# Shaping an antibody Fv against an intradiol ring-cleavage dioxygenase domain

An aspartate flanked by two glycines marked the site studied here, on an intradiol ring-cleavage dioxygenase domain-containing protein from Pseudomonadota. Glycines lack side chains, so such a loop offers a binder exposed backbone as well as a negative charge. Every structure and binding outcome below was predicted by computation, not measured.

Target sequence: MLSRRTLLAGAGLGLVSPLPVFAAGLVATPEQTEGPFYPAGFPADIDNDLVRVSGQAAQAMGQVLHLQGRVIDLSGGARGGAMIEIWQCDAQGIYDHPRQPGRDRRDEAFQGYGRMLVDAEGRYSFRTLKPVAYPGRTPHIHLKVATGDGRMLTSQFYVAGDPQNERDGVFRRAARSPGQRERVEMKLEPASGLEPGAVATTMDIVIA

Starting Fv: VH: EVQLQESGTELVKPGASVKISCKASGYTSTDYYMHWVKQRPEQGLEWIGYIFPVNGETKYNEKFKVKATLTADQSSSTAYMQLNSLTSEDSAVYFCKRLDLLPNMMDYWGQGTTLTVSS VL: DIELTQSPSSLSASLGGKVTITCKASQDVHRYLGWYQHKPGKGPRLLIHYTSTLAPGIPSRFRGSGSGRDYSFSISNLEGGDIATYYCLQSFGPQTFGGGTKLEIK

Folding the sequences together gives this model.
């Protein structure tokens, strides 16, 4: 197996070493709590577009986020045919869940949950919202991935650079190393070419 | 409710091949994995492999890699397992098992196909 | 292949009692371990997946726990309908089953 490492320059000269010297394998996406709001029921029209609900004229309130990436194993091999779910609160911090306080005020144009099969190359994509904070939690998106050979991951993605991340106990338990931070922090880039005011991110999911 | 109906009991001679079918009903999605499991009295259960009908992807237990070939026909919601070069060691009950992944990981099993290999 | 050593191979217990079955893997299976119930004339039934998560419709008197290589499964308040053979299954590598535990109730 060829190691995946990037060597950095030595003393004062622009030395660049081949990647293979440092690679020992990928850092797995950390397991994280499901939390209390995993959906209790599933509408028949669930898809990967969370900002549009059948029967609602308006798009969901908030800033659109295009979230994509690949589901891969520790060696970087694609996990085609995996099923991925995400769930998150609406732009007001309200989940679509029976136990959510104030559920009657949620944005009915926000699907709150999305699901899709990844393709043969392990690719997934969701159209959702940039997550917002609610009391006790930094902005985050919940995810689950299940593979046909019975592996499962429950985790969460966070907005990179959000100052609340360092005060969120769930984030701190999951992101103890730089490698783990990289697996869970979404670096958001402008994506106005896709939609006015949207952001996008690429987040690979590494299943141990 | 998902139901899996396997082909009936098979009596075959050594050296022959057999193709066992597993037809799914009560659910029209192709977003599932079909697994196959061998059961012999006193030896318990052995996993043979799976097929993902959406793209034809297969994975096999190394013990069965030469013995078994898994295929599927999405239009008929039917998965197949072909067993080659049959010997008495292949006499067993063979189950198909459908694994639905999310939102709730569930499996559903067929009734079993009894294969008897005798001269 | 990852071997699962399941103990005991058979059990006898009384109605209303409790039993515990163990499953030891030859290597760390990262909690990708499930438990099945198998009765003669029926297909196996998933009870527990990912170490401790109950399958839909399975009562909470069935429990699973463990990590690494060491896993356990228990049934409390035993009922006559619990007479069966129970298997562990790992899905971290190519799937393998434990040797099974035959449960009888007096």
């Amino acid at each position: 197996m060829l190691s995946r490492r990037t060597l950095l320059a030595g003393a004062g000269l622009g030395l660049v070493s081949p990647l293979p010297v440092f690679a020992a394998g990928l850092v797995a996406t950390p397991e994280q709590t499901e939390g209390p709001f995993y959906p209790a029921g599933f509408p028949a029209d669930i898809d990967n577009d969370l900002v549009r609900v059948s029967g609602q004229a308006a798009q969901a309130m908030g800033q659109v986020l295009h979230l994509q990436g690949r589901v891969i194993d520790l060696s970087g091999g694609a996990r085609g045919g995996a099923m991925i779910e995400i769930w998150q609160c609406d732009a007001q911090g309200i989940y679509d869940h029976p136990r959510q306080p104030g559920r009657d005020r949620r944005d009915e144009a926000f699907q709150g949950y999305g699901r899709m099969l990844v393709d043969a190359e392990g690719r997934y994509s969701f159209r959702t919202l940039k997550p917002v904070a609610y009391p006790g939690r930094t902005p985050h998106i919940h995810l689950k991935v299940a593979t046909g050979d019975g592996r499962m991951l429950t985790s969460q993605f966070y907005v990179a650079g959000d100052p609340q991340n360092e005060r969120d106990g769930v984030f701190r338990r999951a992101a103890r190393s730089p490698g783990q931070r990289e697996r869970v922090e979404m670096k958001l880039e402008p994506a106005s070419g896709l939609e006015p005011g949207a952001v996008a991110t690429t987040m690979d999911i590494v299943i141990a | 409710e998902v139901q899996l109906q396997e082909s009936g009991t098979e009596l075959v001679k050594p050296g022959a091949s057999v193709k066992i079918s597993c037809k799914a009903s009560g659910y029209t999605s192709t977003d599932y994995y079909m697994h196959w499991v061998k059961q012999r009295p006193e030896q318990g259960l052995e996993w043979i492999g799976y097929i993902f009908p959406v793209n034809g992807e297969t994975k096999y237990n190394e013990k069965f890699k030469v013995k078994a070939t898994l295929t599927a026909d999405q239009s008929s919601s039917t998965a197949y397992m072909q067993l080659n070069s049959l010997t008495s060691e292949d006499s067993a009950v063979y189950f198909c098992k459908r694994l639905d992944l999310l939102p709730n990981m569930m499996d559903y099993w067929g009734q079993g196909t009894t294969l008897t290999v005798s001269s | 292949d990852i071997e699962l050593t399941q103990s005991p191979s058979s059990l006898s217990a009384s109605l209303g009692g409790k039993v515990t079955i163990t499953c030891k893997a030859s290597q760390d299976v990262h909690r990708y371990l499930g438990w099945y119930q198998h009765k003669p004339g029926k297909g196996p039934r998933l009870l527990i997946h990912y170490t401790s998560t109950l399958a839909p419709g399975i009562p909470s008197r069935f429990r699973g726990s463990g990590s690494g290589r060491d896993y356990s499964f228990s049934i409390s308040n035993l009922e006559g309908g619990d007479i069966a053979t129970y298997y562990c299954l790992q899905s971290f590598g190519p799937q393998t089953f434990g040797g099974g535990t035959k449960l009888e109730i007096k």

Residues are numbered sequentially along each chain, not by an antibody convention. Binder residues carry the prefix VH or VL, and all others belong to the target.

In the starting model, the Fv surrounded the Gly148–Asp149–Gly150 loop. CDR-H3 lay across the neighbouring strands at Met83, Lys144 and Ala146, while VL covered Arg151 and Met152. Each mutant was made from, and compared with, the best design so far, called the current lead. Initially this was the starting Fv.

## The VH loops and the strand surface

The first mutant, VH Asn104Lys, changed a CDR-H3 residue that only grazed Phe42. It was a much poorer predicted binder, with no reliable placement on the target. So faint an original contact does not explain the loss, although the added positive charge may have been unwelcome.

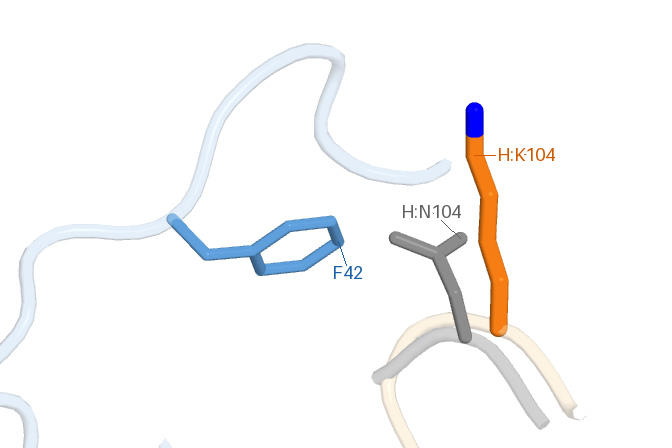
VH Asn104Lys near Phe42, with the old side chain in gray, the new one in orange and target residues in blue. Dashes in these pictures mark polar contacts in a single prediction; the description keeps to bonds found in a majority of the models.

VH Leu101Arg replaced a leucine that rested on Met83, Ala146 and Thr147. Predicted binding fell sharply, and the model yielded no trustworthy complex. This patch is largely nonpolar, and arginine would probably have had to shed water from its charged group without gaining a partner.

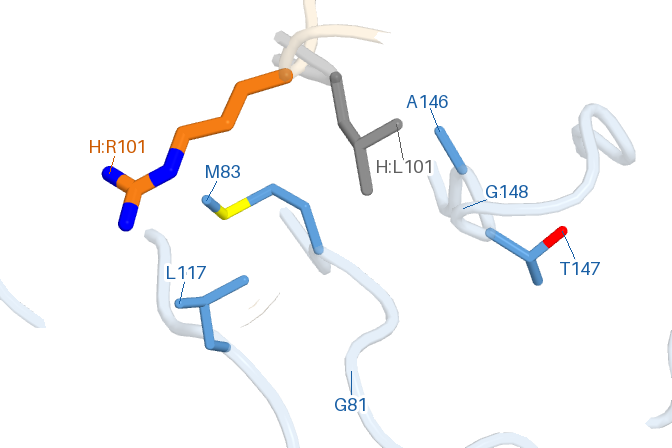
VH Leu101Arg among Gly81, Met83, Ala146 and Thr147.

In CDR-H1, VH Tyr33Arg exchanged a ring that lay against Gly81 and Gly148 and hydrogen-bonded to the Gly81 backbone. The result was a far poorer predicted binder whose orientation was uncertain. A flat ring can sit closely on glycine backbone, and a long, flexible, charged side chain was plausibly a weak substitute.

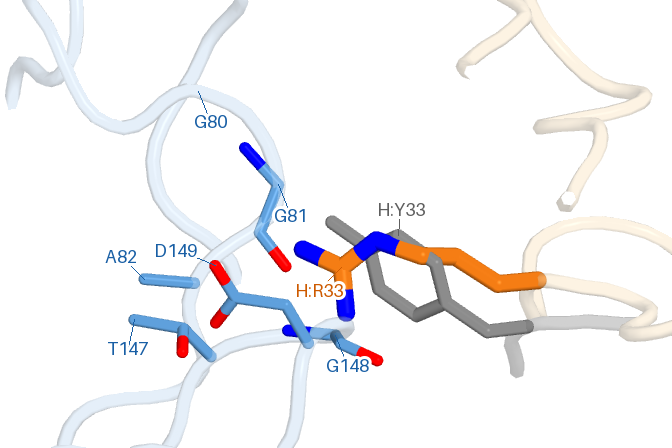
VH Tyr33Arg beside Gly81, Gly148 and Asp149, with the two models superimposed.

VH Leu102Phe enlarged a side chain that nestled among Met83, Ile84, Glu85, Lys144 and Ala146. This mutant, too, was a much poorer predicted binder, and no dependable contacts emerged. Hydrophobic character alone was evidently insufficient, perhaps because a rigid ring could not occupy the space as the branched leucine had.

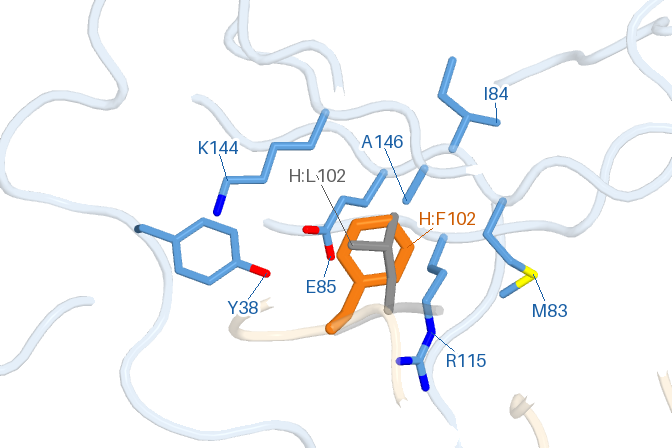
VH Leu102Phe among Met83, Glu85, Lys144 and Ala146.

## The VL contacts at Arg151 and the adjoining CDR-H3

VH Leu99Lys/VL Tyr32Trp altered both chains. The leucine had touched Gly148, and the tyrosine had lain against Arg151 and Met152. Together the substitutions gave a far poorer predicted binder with no settled position. A buried lysine or an oversized tryptophan could each have been responsible, and the pair could not distinguish them.

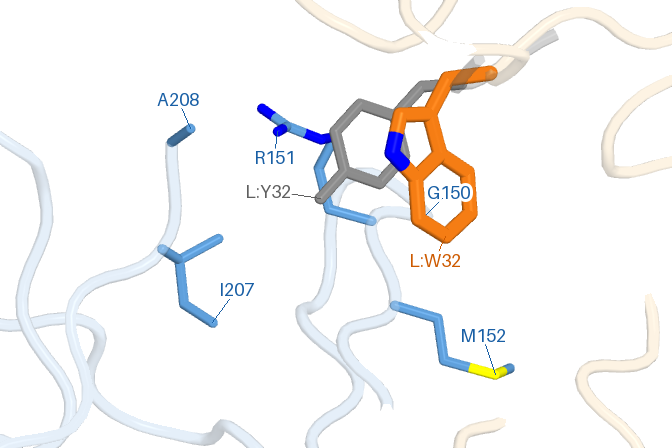
The VL Tyr32Trp substitution beside Arg151 and Met152.

VL Tyr32Leu/Phe92Glu changed the same tyrosine along with a CDR-L3 phenylalanine, which contacted Arg151 and Ala208 and used its backbone to hydrogen-bond with Arg151. The mutant was a poorer predicted binder, and its docking was unreliable. Glutamate might be expected to pair with arginine, but any such benefit apparently did not offset the other effects of the double change.

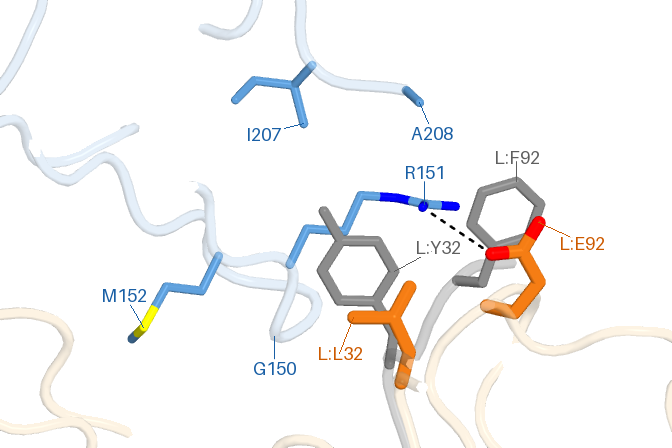
VL Tyr32Leu/Phe92Glu around Arg151, Met152 and Ala208.

VH Leu101Phe/VL Phe92Arg put a ring in place of the leucine on Met83, Ala146 and Thr147, and a positive charge in place of the ring on Arg151. Predicted binding was much poorer, again without a credible complex. Crowding on the strands and repulsion from Arg151 were both plausible, but neither was tested alone.

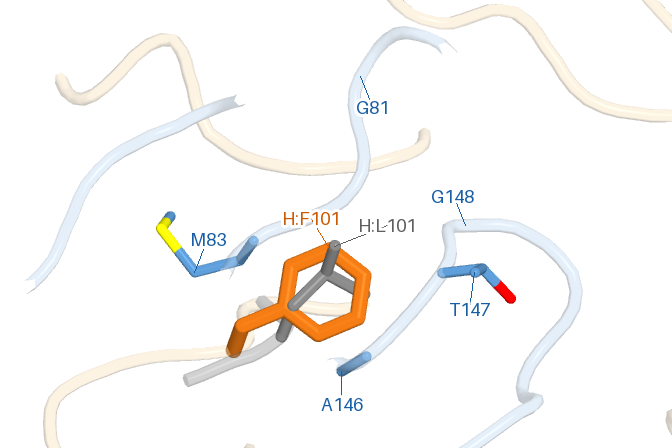
The VH Leu101Phe substitution near Met83, Ala146 and Thr147, with the two models superimposed.

## The patch between Met83 and Lys144

VH Leu102Asp introduced a short, acidic side chain where leucine had spanned Met83, Glu85, Lys144 and Ala146. It made a far poorer predicted binder that could not be positioned with confidence. Although Lys144 offered an opposite charge, Glu85 offered a like one, and the nonpolar contact was probably lost.

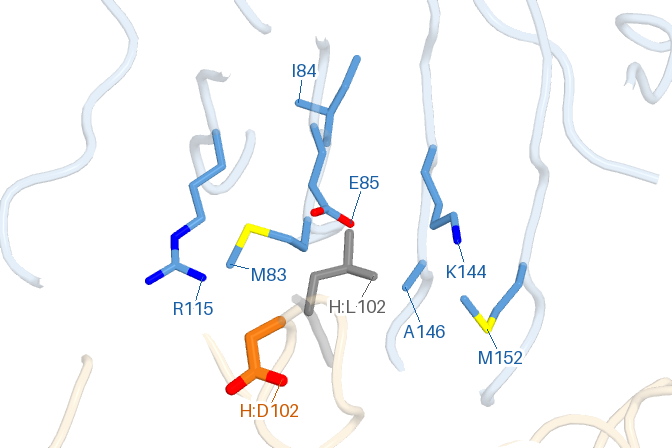
VH Leu102Asp among Met83, Glu85, Lys144 and Ala146.

VH Leu102Asn placed a neutral side chain of similar size on the same patch. It was also a much poorer predicted binder, with no convincing arrangement. Charge was therefore unlikely to be the whole problem with aspartate: both residues were probably too small and polar to cover Met83.

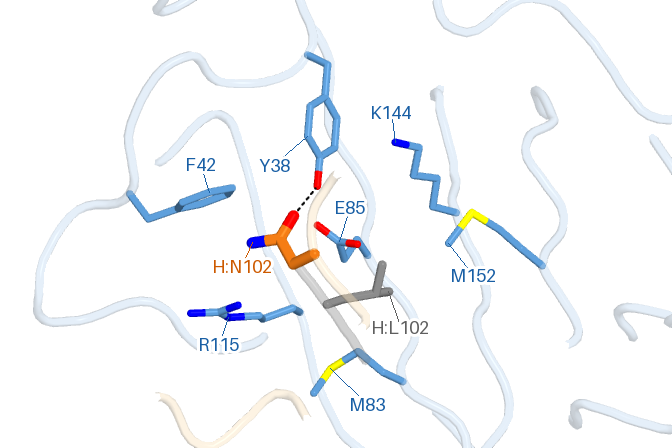
VH Leu102Asn near Met83, Glu85 and Lys144.

## Around the glycine-rich loops

VH Tyr33His substituted a smaller ring for the tyrosine that covered Gly81 and Gly148 and bonded to the Gly81 backbone. This mutant was a better predicted binder and became the current lead.

The histidine kept the Gly148 contact but gave up both interactions with Gly81. Nearby, VH Phe52 gained Gly80 and lost Leu117, VH Tyr32 picked up Leu117, and VH Leu101 reached Ala82. The backbone of VH Pro103 lost its hydrogen bond to Tyr38. A compact ring may have let the neighbours settle more favorably while retaining a flat face that arginine lacked the rigidity to present.

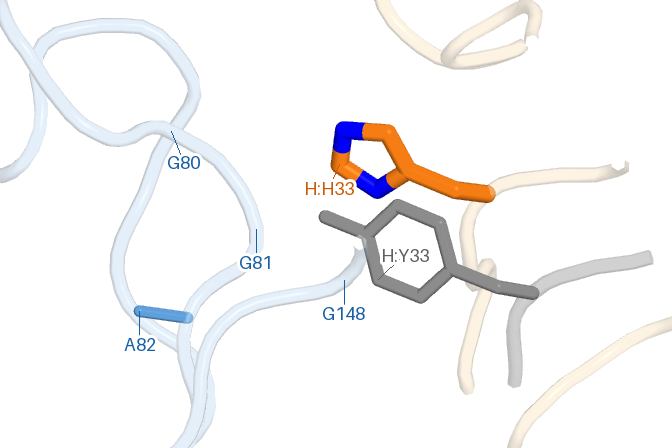
VH Tyr33His beside Gly80, Gly81, Ala82 and Gly148.

On this new background, VH His35Pro replaced a histidine that hydrogen-bonded to the Gly148 backbone. The mutant proved a far poorer predicted binder, and its placement was unresolved. Proline cannot supply that bond and may also have distorted the binder's own strand.

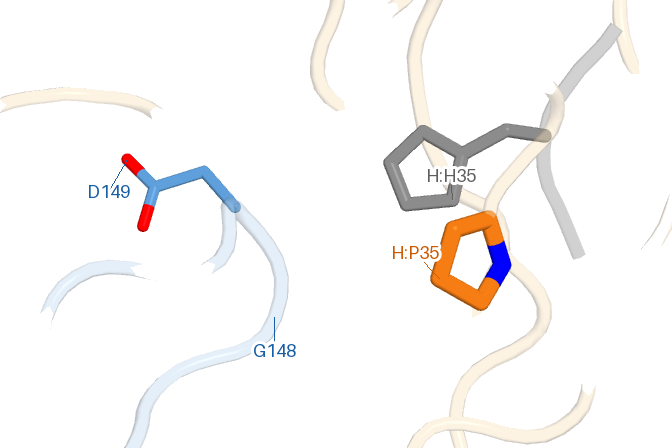
VH His35Pro beside Gly148 and Asp149.

VL Gln95Arg changed a CDR-L3 glutamine that, in the current lead, hydrogen-bonded to the backbone of Asp149. Predicted binding dropped steeply, leaving no reliable complex to inspect. The nearby acid made arginine look attractive, but the original bond was to backbone, and a longer side chain probably could not reproduce its geometry.

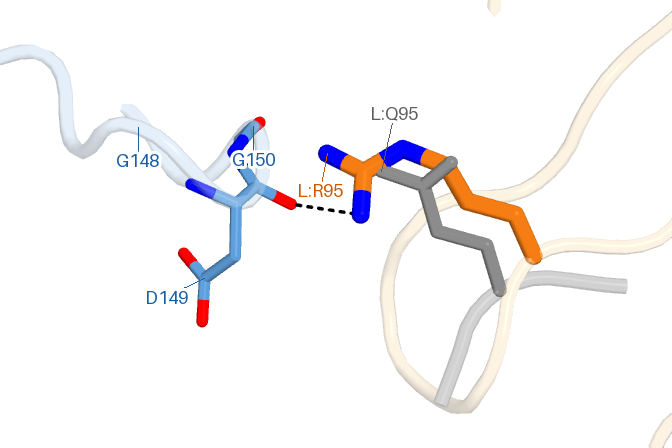
VL Gln95Arg beside Gly148, Asp149 and Gly150.

VL Tyr32Asn shortened a residue that lay against Arg151 and Met152 and now also hydrogen-bonded to the backbones of Met152 and Ala208. A better predicted binder resulted, and it took over as the current lead, retaining VH His33.

Asparagine preserved the Arg151 contact and the bond to the Met152 backbone, while the other interactions lapsed. VH Tyr32 also lost touch with Leu117. Fewer contacts do not readily explain a gain, but a small amide may have made the backbone bond with less crowding. Tryptophan and leucine had been tried here only alongside other substitutions, so they provided no clean comparison.

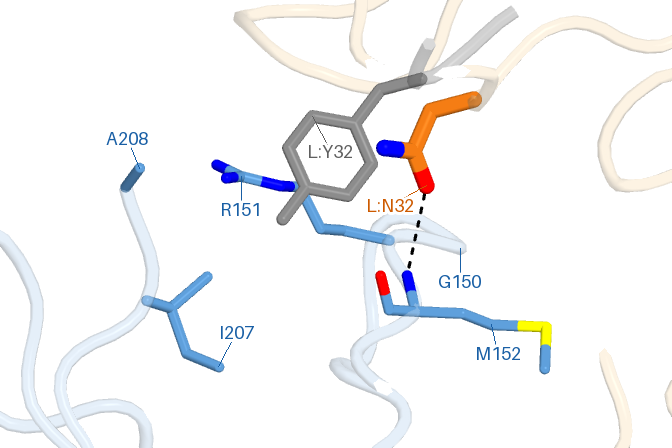
VL Tyr32Asn near Arg151, Met152 and Ala208.

## The tip of CDR-H3

VH Leu102Tyr replaced the leucine, which in this lead contacted Met83, Glu85, Lys144, Val145 and Ala146. The mutant was a better predicted binder and was carried forward with both earlier substitutions.

Tyrosine kept Met83 but otherwise lay on a different surface, formed by Arg115 and Leu117. VH Pro103 stopped packing against Phe42 and Arg115 and instead bonded to Arg115 through its backbone, while VL His30 gained a hydrogen bond to Glu31. The ring probably helped by reaching a new site, which the short aspartate and asparagine could not have covered. Why phenylalanine had not done likewise was unclear: it lacked the hydroxyl, but it had also been tested before the changes at VH 33 and VL 32.

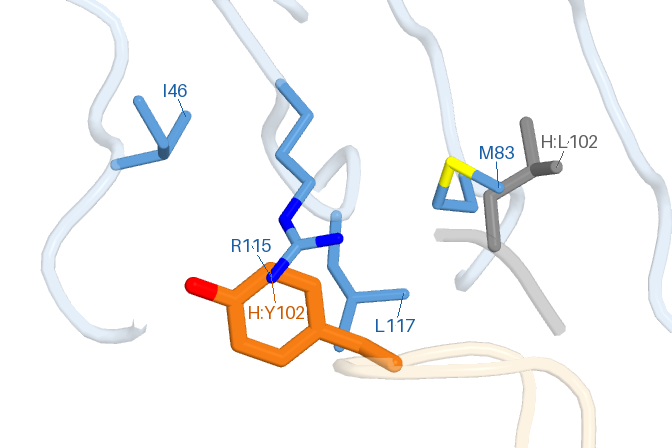
VH Leu102Tyr near Ile46, Met83, Arg115 and Leu117, with the two models superimposed.

VH Pro103Glu/Asn104Gln changed the proline whose backbone bonded to Arg115 and the asparagine that merely brushed the same residue. The pair produced a better predicted binder, which became the current lead.

Glutamate made no persistent contact with the target, whereas glutamine rested on Phe42. VH His33 gained Gly81, VH Tyr50 gained Gly148 and VH Met105 gained Gly150, while VH Phe52 left Ala120 and VH Leu101 left Met83. Removing proline may have relaxed the loop, and glutamine offered reach without the charge of lysine, but neither substitution could be credited alone.

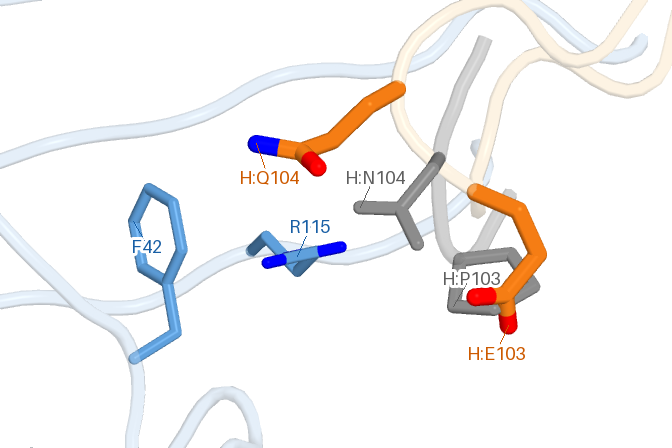
VH Pro103Glu/Asn104Gln near Phe42 and Arg115.

## The assembled interface

The best design overall combined VH Tyr33His/Leu102Tyr/Pro103Glu/Asn104Gln with VL Tyr32Asn. It was a far better predicted binder than the starting Fv, and its interface was modelled with confidence.

Final Fv: VH: EVQLQESGTELVKPGASVKISCKASGYTSTDYHMHWVKQRPEQGLEWIGYIFPVNGETKYNEKFKVKATLTADQSSSTAYMQLNSLTSEDSAVYFCKRLDLYEQMMDYWGQGTTLTVSS VL: DIELTQSPSSLSASLGGKVTITCKASQDVHRNLGWYQHKPGKGPRLLIHYTSTLAPGIPSRFRGSGSGRDYSFSISNLEGGDIATYYCLQSFGPQTFGGGTKLEIK

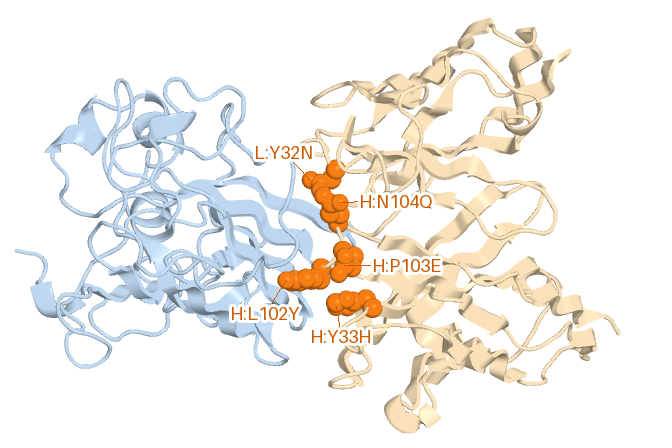
The whole final complex, with the target in pale blue, the binder in pale orange and the side chains that differ from the start as orange spheres.

## What the target asks of a binder

The predictions favored hydrogen bonds to the target's exposed backbone. VH His35 bonded to Gly148, VL Gln95 to Asp149, VL Ser91 to Gly150 and VL Asn32 to Met152, all through compact or moderately sized polar residues. The charge of Asp149 was met by VH Lys59, although that lysine also lay near Arg79.

Over the glycines, the models favored a small ring at VH 33, which in the final complex covered Gly81 and Gly148 and bonded to the Gly80 backbone. On the strands, they favored leucine at VH 101 against Ala82, Ala146 and Thr147, and tyrosine at VH 102 against Arg115, Met116 and Leu117. At the edges, VH Gln104, introduced together with VH Glu103, covered Phe42, and VL Phe92 remained on Arg151.

The predictions disfavored proline at VH 35 and short polar residues at VH 102, where phenylalanine also fared badly in the starting background. Every mutant that introduced lysine or arginine was a much poorer predicted binder, although some carried a second substitution. Even beside Asp149, a well-placed neutral hydrogen bond was favored over an added positive charge.